Engineer: How does a small helical binder cover exposed leucines, a valine and a phenylalanine when charged side chains sit right beside them? That is the problem on this ASCH domain-containing protein from Brevundimonas.

The target sequence: MSFGELLADLDATVFSHLSDDTAAVWHRAAGPTYTVAAMVEGGEKQAAPGGLPSFSSGTVIRLSAAELIAKVPDLSGLTQEQIEQIAPEYAQAFPPPPQHPVAGEQIVVLGKRYIFHGEPWLDDASDSRDWLCPVTAA

The starting minibinder: SKYSLILIIKDYADALKNGGEKEVEIEKRRTIRDLERFLKKYPNLSKKRRELIDAFYRVLDNPYSEDNLAEFIRLLKEI

Structure prediction before any mutation:
Amino acid sequence: MSFGELLADLDATVFSHLSDDTAAVWHRAAGPTYTVAAMVEGGEKQAAPGGLPSFSSGTVIRLSAAELIAKVPDLSGLTQEQIEQIAPEYAQAFPPPPQHPVAGEQIVVLGKRYIFHGEPWLDDASDSRDWLCPVTAA
Amino acid sequence: SKYSLILIIKDYADALKNGGEKEVEIEKRRTIRDLERFLKKYPNLSKKRRELIDAFYRVLDNPYSEDNLAEFIRLLKEI
């Protein structure tokens, strides 16, 4: 197997672990349900970018920003009429939600239900940027 | 713990895929630091995870060895 084929196999193997162990069902409050790769991480204190005084208390879910951009339409700045035309699955969502989870929405990871709370932030440690989303168990 | 290890691996794999030799060397140093923190945080790893991490150190030492990479991938598939 060539070096390039080995790198592709490594990448696929990493992705398989993320997909097999962490596949999740994200229920939008006013929009569709998405299946996304999600990782549940234990609660270490982390400084949030932008300096919120209170921060994730325990459990964080990691989502790929690139996957969310690919799957969730960018509705920012659109009128209700434009949303109905462009993204009818969001026709009842006004004001339009961002591409990341918002507080009160739910995600099911391997049969466990979590409720998003607080504000997600982008992990500044990598170019592949992930959303770090605080949650509580439902 | 498993997910933290997979993320460390992902970051290095991305550097190998997309980076030049200088960027790979920089990421090697970061990866070693992250692995040292991981091992300190989780001192009682399973045998499979210890073997995987040993194979990962061999990849970090020579990432262009096809034998090292193949063995690492084999072990990664088993966890």

Analyst: It starts by laying its first and fourth helices against a helical stretch running from target Phe3 to Leu18. All structures and effects on binding here are a prediction model's estimates, not measurements. Residues belong to the binder unless I say target.

Engineer: What happens with Lys2Thr, Ala13Val and Leu16Ala?

Analyst: Computed binding goes down. Position 2 lets go of target His17, and position 16 of target Leu7. The binder shifts, with Val13 meeting target Phe3 and Leu7 where alanine met target Leu10. The shortened side chains may cost more than valine adds, so we keep the start.

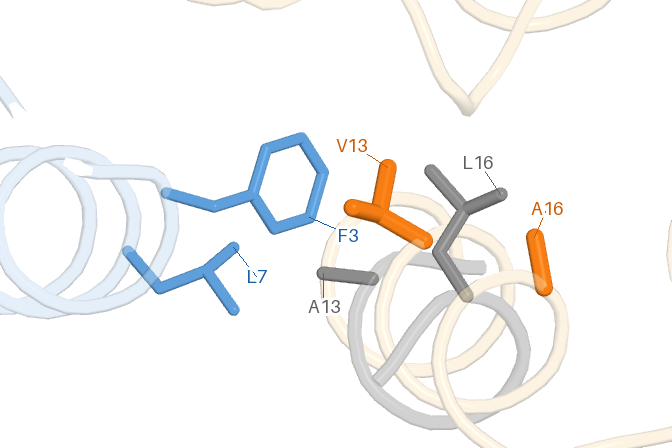
Ala13Val and Leu16Ala near target Phe3 and Leu7, with the old binder overlaid on the new pose, old side chains gray, new ones orange and target residues blue. Throughout, dashed lines are the polar contacts of just the one model drawn; the text follows the consensus of the predictions, so the two can differ.

Engineer: And Phe72Val with Leu76Asn, on the fourth helix?

Analyst: The pair is expected to hurt. Phe72 covered target Leu10, and Leu76 lay against target Thr13 and His17; now the model cannot place the binder reliably. Shrinking one side chain and making the other polar probably removes too much hydrophobic surface.

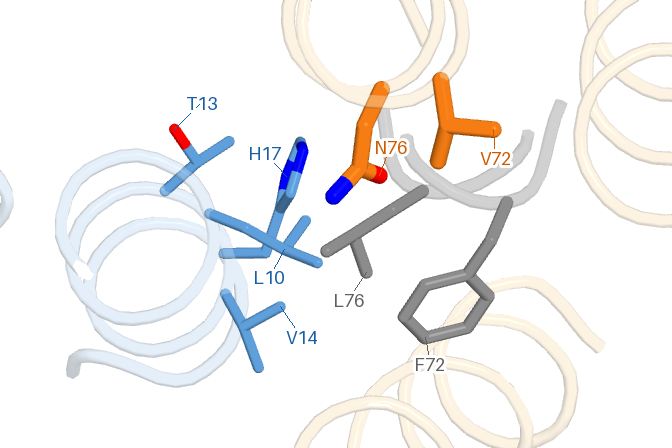
Leu76Asn and Phe72Val beside target Leu10, Thr13, Val14 and His17.

Engineer: How about Lys10Thr, Leu16Lys and Lys41Phe?

Analyst: Computed binding stays about level. Position 10 leaves target Val14 and Leu18, position 16 leaves target Leu7, and position 41 loses a marginal contact. In the shifted pose, Lys2 forms a salt bridge with target Asp20, which may compensate. The start remains the best design so far.

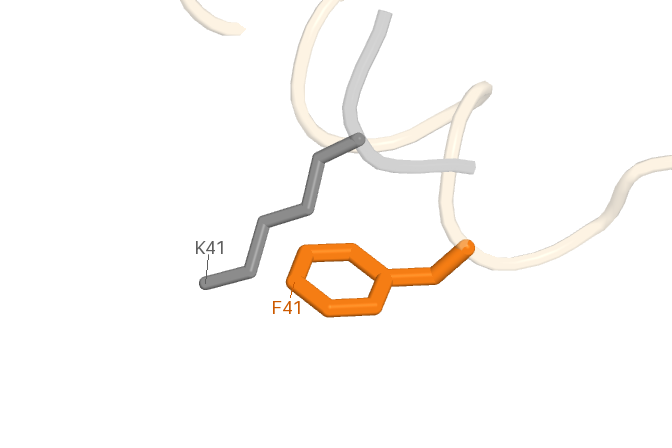
Lys41Phe, with the old binder overlaid and no target residue near enough to draw.

Engineer: What do Ser4Met, Ile6Met and Lys10Arg do?

Analyst: They are predicted to improve binding, and all carry forward. Like lysine, Arg10 touches target Val14, but it also forms salt bridges with target Asp11 and Asp130, despite the positive target Arg129 nearby. Its broad guanidinium group suits paired carboxylates. Met6 keeps isoleucine's contacts with target His17 and Leu18, while Met4 makes no lasting contact. The pose moves, and Asn18 gains a hydrogen bond to target Asp127. Arginine is a plausible cause, though this step doesn't isolate it.

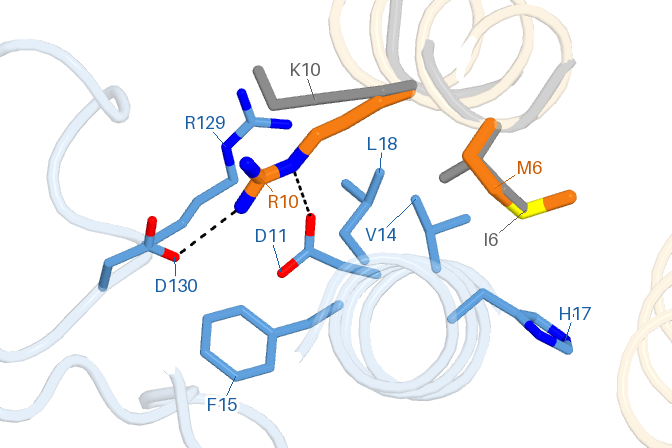
Lys10Arg and Ile6Met among target Asp11, Val14, His17, Leu18, Arg129 and Asp130, with the old binder overlaid.

Engineer: From there, what about Met4Leu, Arg10Lys and Leu76Ala?

Analyst: That variant is less likely to bind, by the model. Lys10 keeps the charge but loses the salt bridges. Ala76 retains the backbone hydrogen bond to target His17, yet no longer nestles against it or target Thr13. Either loss could matter; position 4 stays off the interface.

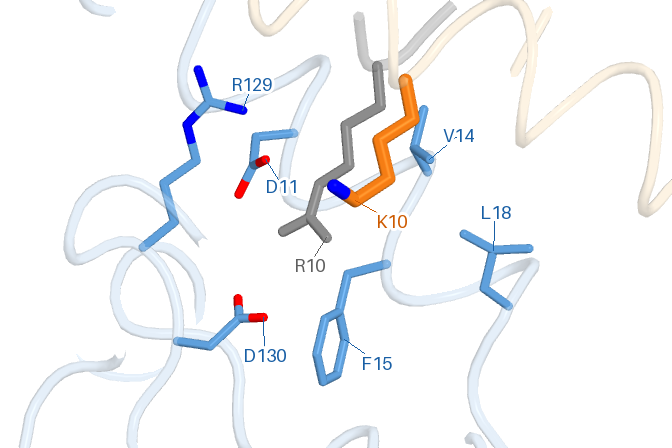
Arg10Lys near target Asp11, Val14, Arg129 and Asp130.

Engineer: Next come Leu16Lys, Tyr64His and Leu69His.

Analyst: Computed binding drops sharply, and no dependable arrangement emerges. The original residues covered the patch formed by target Phe3, Leu6 and Leu7, which polar replacements would suit poorly. Leu16Lys was tolerated in an earlier combination, so I suspect the histidines more.

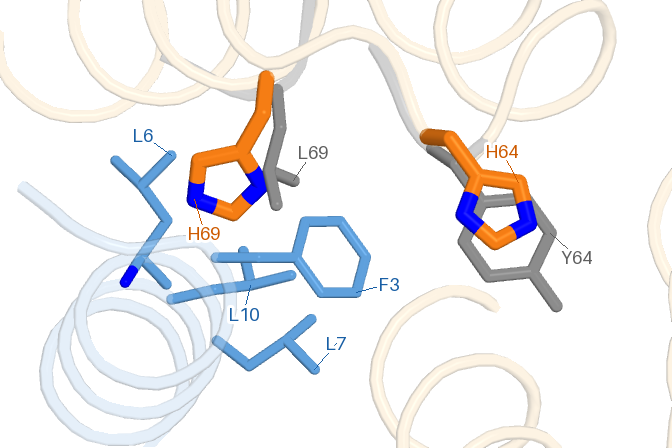
Leu69His and Tyr64His laid onto the earlier pose, beside target Phe3, Leu6, Leu7 and Leu10.

Engineer: Where do Tyr3Ile, Glu66Phe and Leu76Gln lead?

Analyst: They are expected to reduce affinity greatly. Phe66 still touches target Phe3 and Leu6 but loses glutamate's hydrogen bond to the target backbone. Ile3 moves from target Leu18 to target Glu41 and Arg62. Gln76 gains a hydrogen bond to the backbone of target Val14, while Lys2 and Met6 leave target His17. An added hydrogen bond apparently cannot offset the disruption.

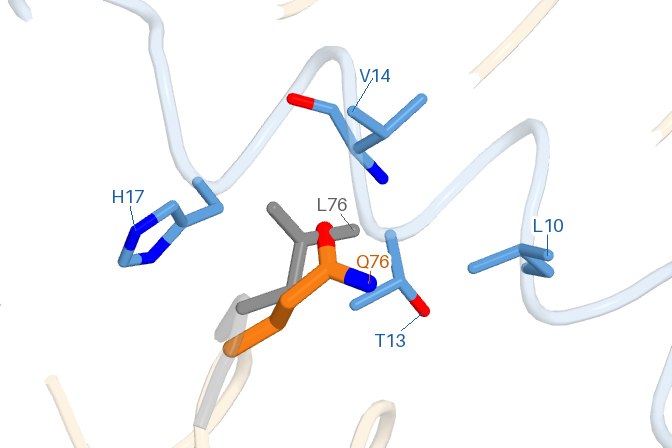
Leu76Gln near target Leu10, Thr13, Val14 and His17, with the old binder overlaid.

Engineer: And threonines, Ile73Thr and Leu76Thr?

Analyst: These are predicted to impair binding severely. Ile73 spanned target Leu6, Asp9 and Leu10, whereas Thr73 reaches only target Thr13. Thr76 loses target His17, including the backbone hydrogen bond. Threonine is probably too short and polar to fill this seam, and it favors helices less.

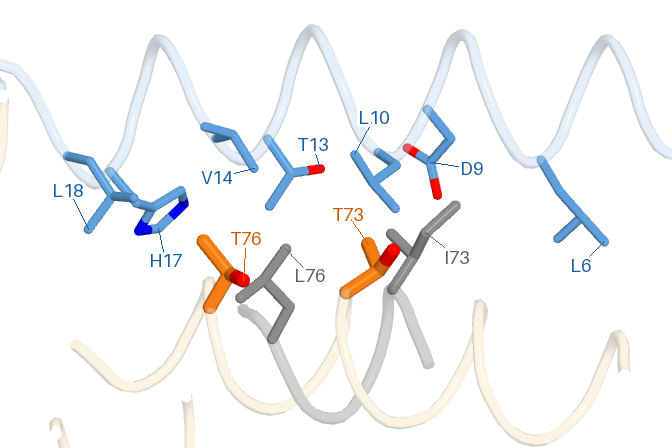
Leu76Thr and Ile73Thr along target Leu6, Asp9, Leu10, Thr13, Val14 and His17.

Engineer: What if Met6Ile and Arg10Lys restore the starting residues?

Analyst: Computed binding goes down. Ile6 touches the same target residues as methionine, but Lys10 again lacks the bridges to target Asp11 and Asp130. The pose shifts, and Asn18 loses its hydrogen bond. Met4 is still present, so it seems insufficient to explain the earlier gain.

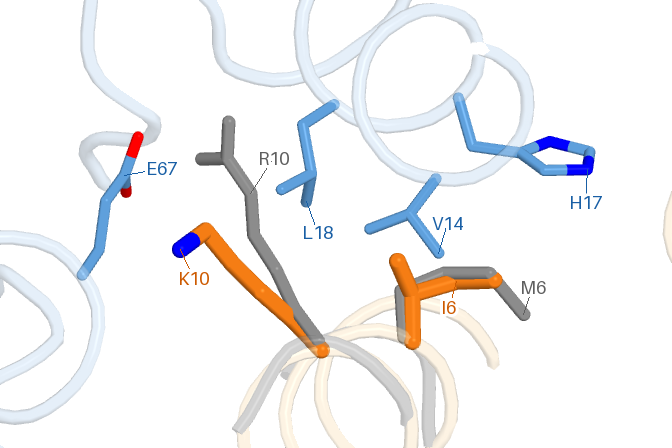
Arg10Lys and Met6Ile near target Val14, His17 and Leu18, with the old binder overlaid.

Engineer: How do Tyr3Asn and Glu66Lys fare?

Analyst: They are expected to enhance affinity, giving a new best design so far. Asn3 keeps the contact with target Leu18. Lys66 still lies against target Phe3 and Leu6, but its hydrogen bond goes to the backbone of target Met1 instead of target Phe3. Lysine offers a greasy stem and a polar tip, though such similar contacts don't clearly explain the gain.

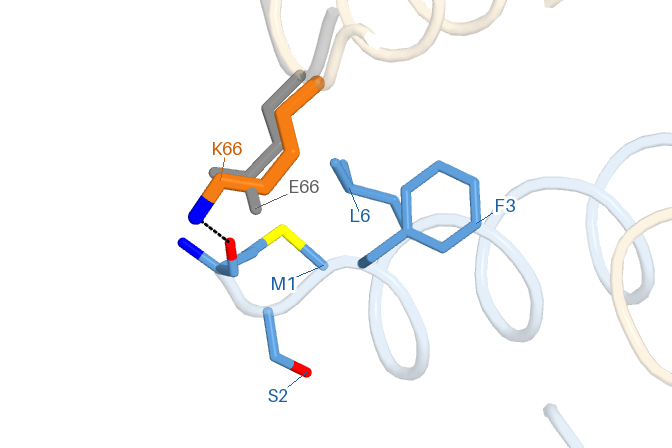
Glu66Lys beside target Met1, Ser2, Phe3 and Leu6.

Engineer: Building on that, what of Arg10Gly, Lys66Asn and Ile79Lys?

Analyst: The model makes this design less likely to bind. Glycine has no side chain for the salt bridges, the shorter Asn66 loses target Met1 and Phe3, and Lys79 gives up isoleucine's contact with target His17. Any of these could contribute.

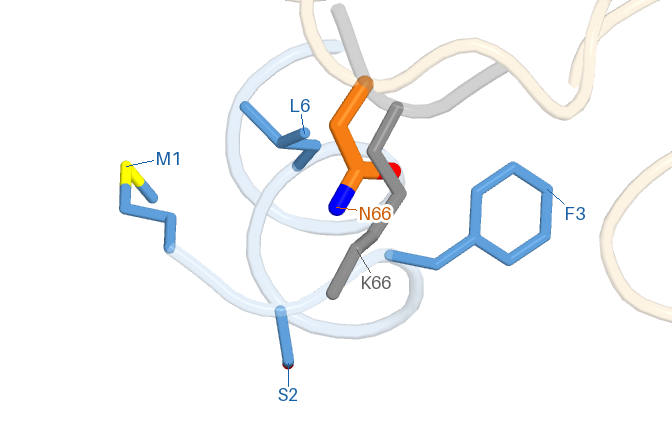
Lys66Asn beside target Met1, Ser2, Phe3 and Leu6.

Engineer: Consider Leu69Met, Ile73Met and Ile79Ser.

Analyst: Computed binding falls a long way. Met69 keeps target Leu6 but loses target Phe3 and Leu7, and Met73 trades target Leu6 for target Thr13. Ser79 only grazes target His17, and the binder shifts. Methionine is hydrophobic too, so the branched shapes may be what fit here.

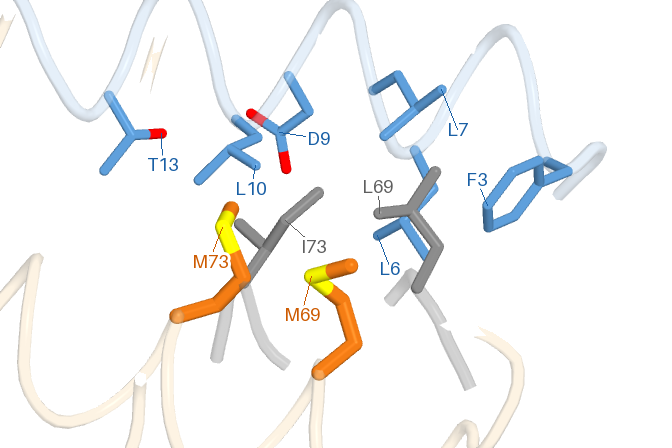
Ile73Met and Leu69Met facing target Phe3, Leu6, Leu7, Asp9, Leu10 and Thr13.

Engineer: What about Leu16Ala with Leu69Tyr?

Analyst: That is expected to hurt badly, and the binder's placement becomes uncertain. Both leucines touched target Leu7. Alanine likely leaves a gap, while tyrosine may not fit the space that Leu69 occupied.

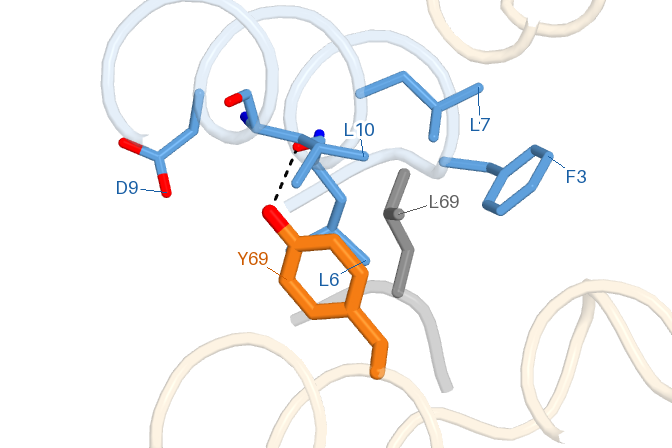
Leu69Tyr near target Phe3, Leu6, Leu7, Asp9 and Leu10.

Engineer: And Tyr64Trp, Ala70Gly and Ile73Tyr?

Analyst: They are predicted to impair binding. The larger rings keep the same partners, and position 70 still just brushes target Leu6. However, Lys66 loses its packing with target Phe3 and Leu6, and Ala13 leaves target Leu10. The bulk may displace neighbors, or glycine may loosen the helix.

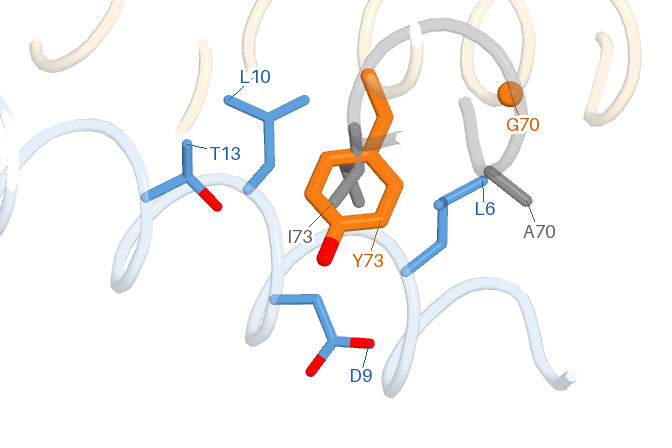
Ile73Tyr and Ala70Gly beside target Leu6, Asp9, Leu10 and Thr13.

Engineer: What follows from Met6Thr, Leu69Ile and Ile79His?

Analyst: The design is much less likely to bind, by the model. Thr6 leaves target His17 and Leu18 for target Val14 and Met39, and His79 makes only glancing contact. Ile69 misses target Leu7, hinting that even the position of a branch matters.

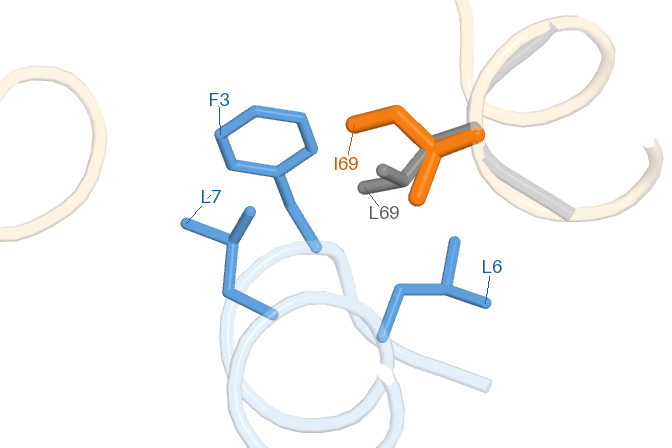
Leu69Ile facing target Phe3, Leu6 and Leu7, with the old binder overlaid.

Engineer: How about Asp14Asn, Lys40Arg and Ile79Val?

Analyst: Computed binding goes up, and these swaps stay. Asp14 sat close to the like-charged target Asp127. Asn14 keeps the contacts with target Asp127 and Arg129 without that repulsion. Position 40 remains off the interface and Val79 has less contact with target His17, so removing the charge is the likeliest explanation, though it isn't isolated.

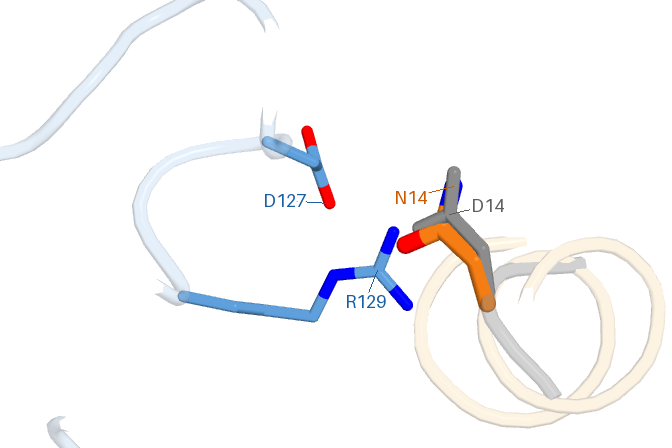
Asp14Asn beside target Asp127 and Arg129.

Engineer: Which design is best overall?

Analyst: This last one, with a confidently modelled interface and far better predicted binding than the start. It carries Tyr3Asn, Ser4Met, Ile6Met, Lys10Arg, Asp14Asn, Lys40Arg, Glu66Lys and Ile79Val.

Its sequence: SKNMLMLIIRDYANALKNGGEKEVEIEKRRTIRDLERFLRKYPNLSKKRRELIDAFYRVLDNPYSKDNLAEFIRLLKEV

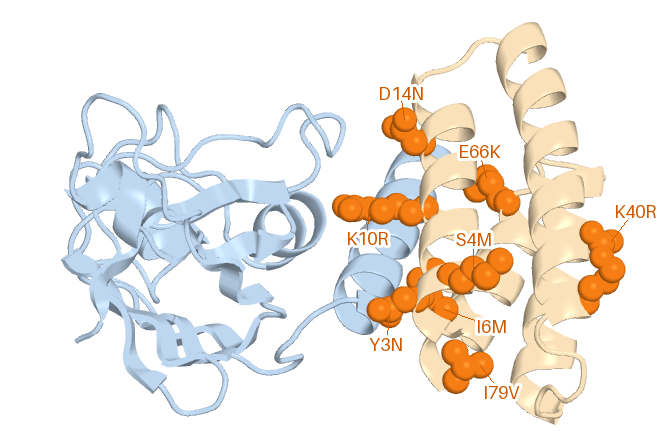
The final complex, with the target pale blue, the binder pale orange and side chains that differ from the start as orange spheres.

Engineer: So what does this target want from a binder?

Analyst: The predictions favor a closely fitted hydrophobic face: Tyr64, Leu69, Phe72 and Ile73 over target Phe3, Leu6, Leu7 and Leu10, with Leu76 and Met6 at target His17. Around it, they favor arginine at 10 for target Asp11 and Asp130, a neutral amide at 14 beside target Asp127, and lysine at 66 reaching the target's first residues.

They argue against small or polar residues in that face, against reshaping positions 69 and 73, and against placing acid beside acid. Every step that replaced Leu69, Ile73 or Leu76 lowered computed binding, but the swaps came in groups, so each position's share remains an inference.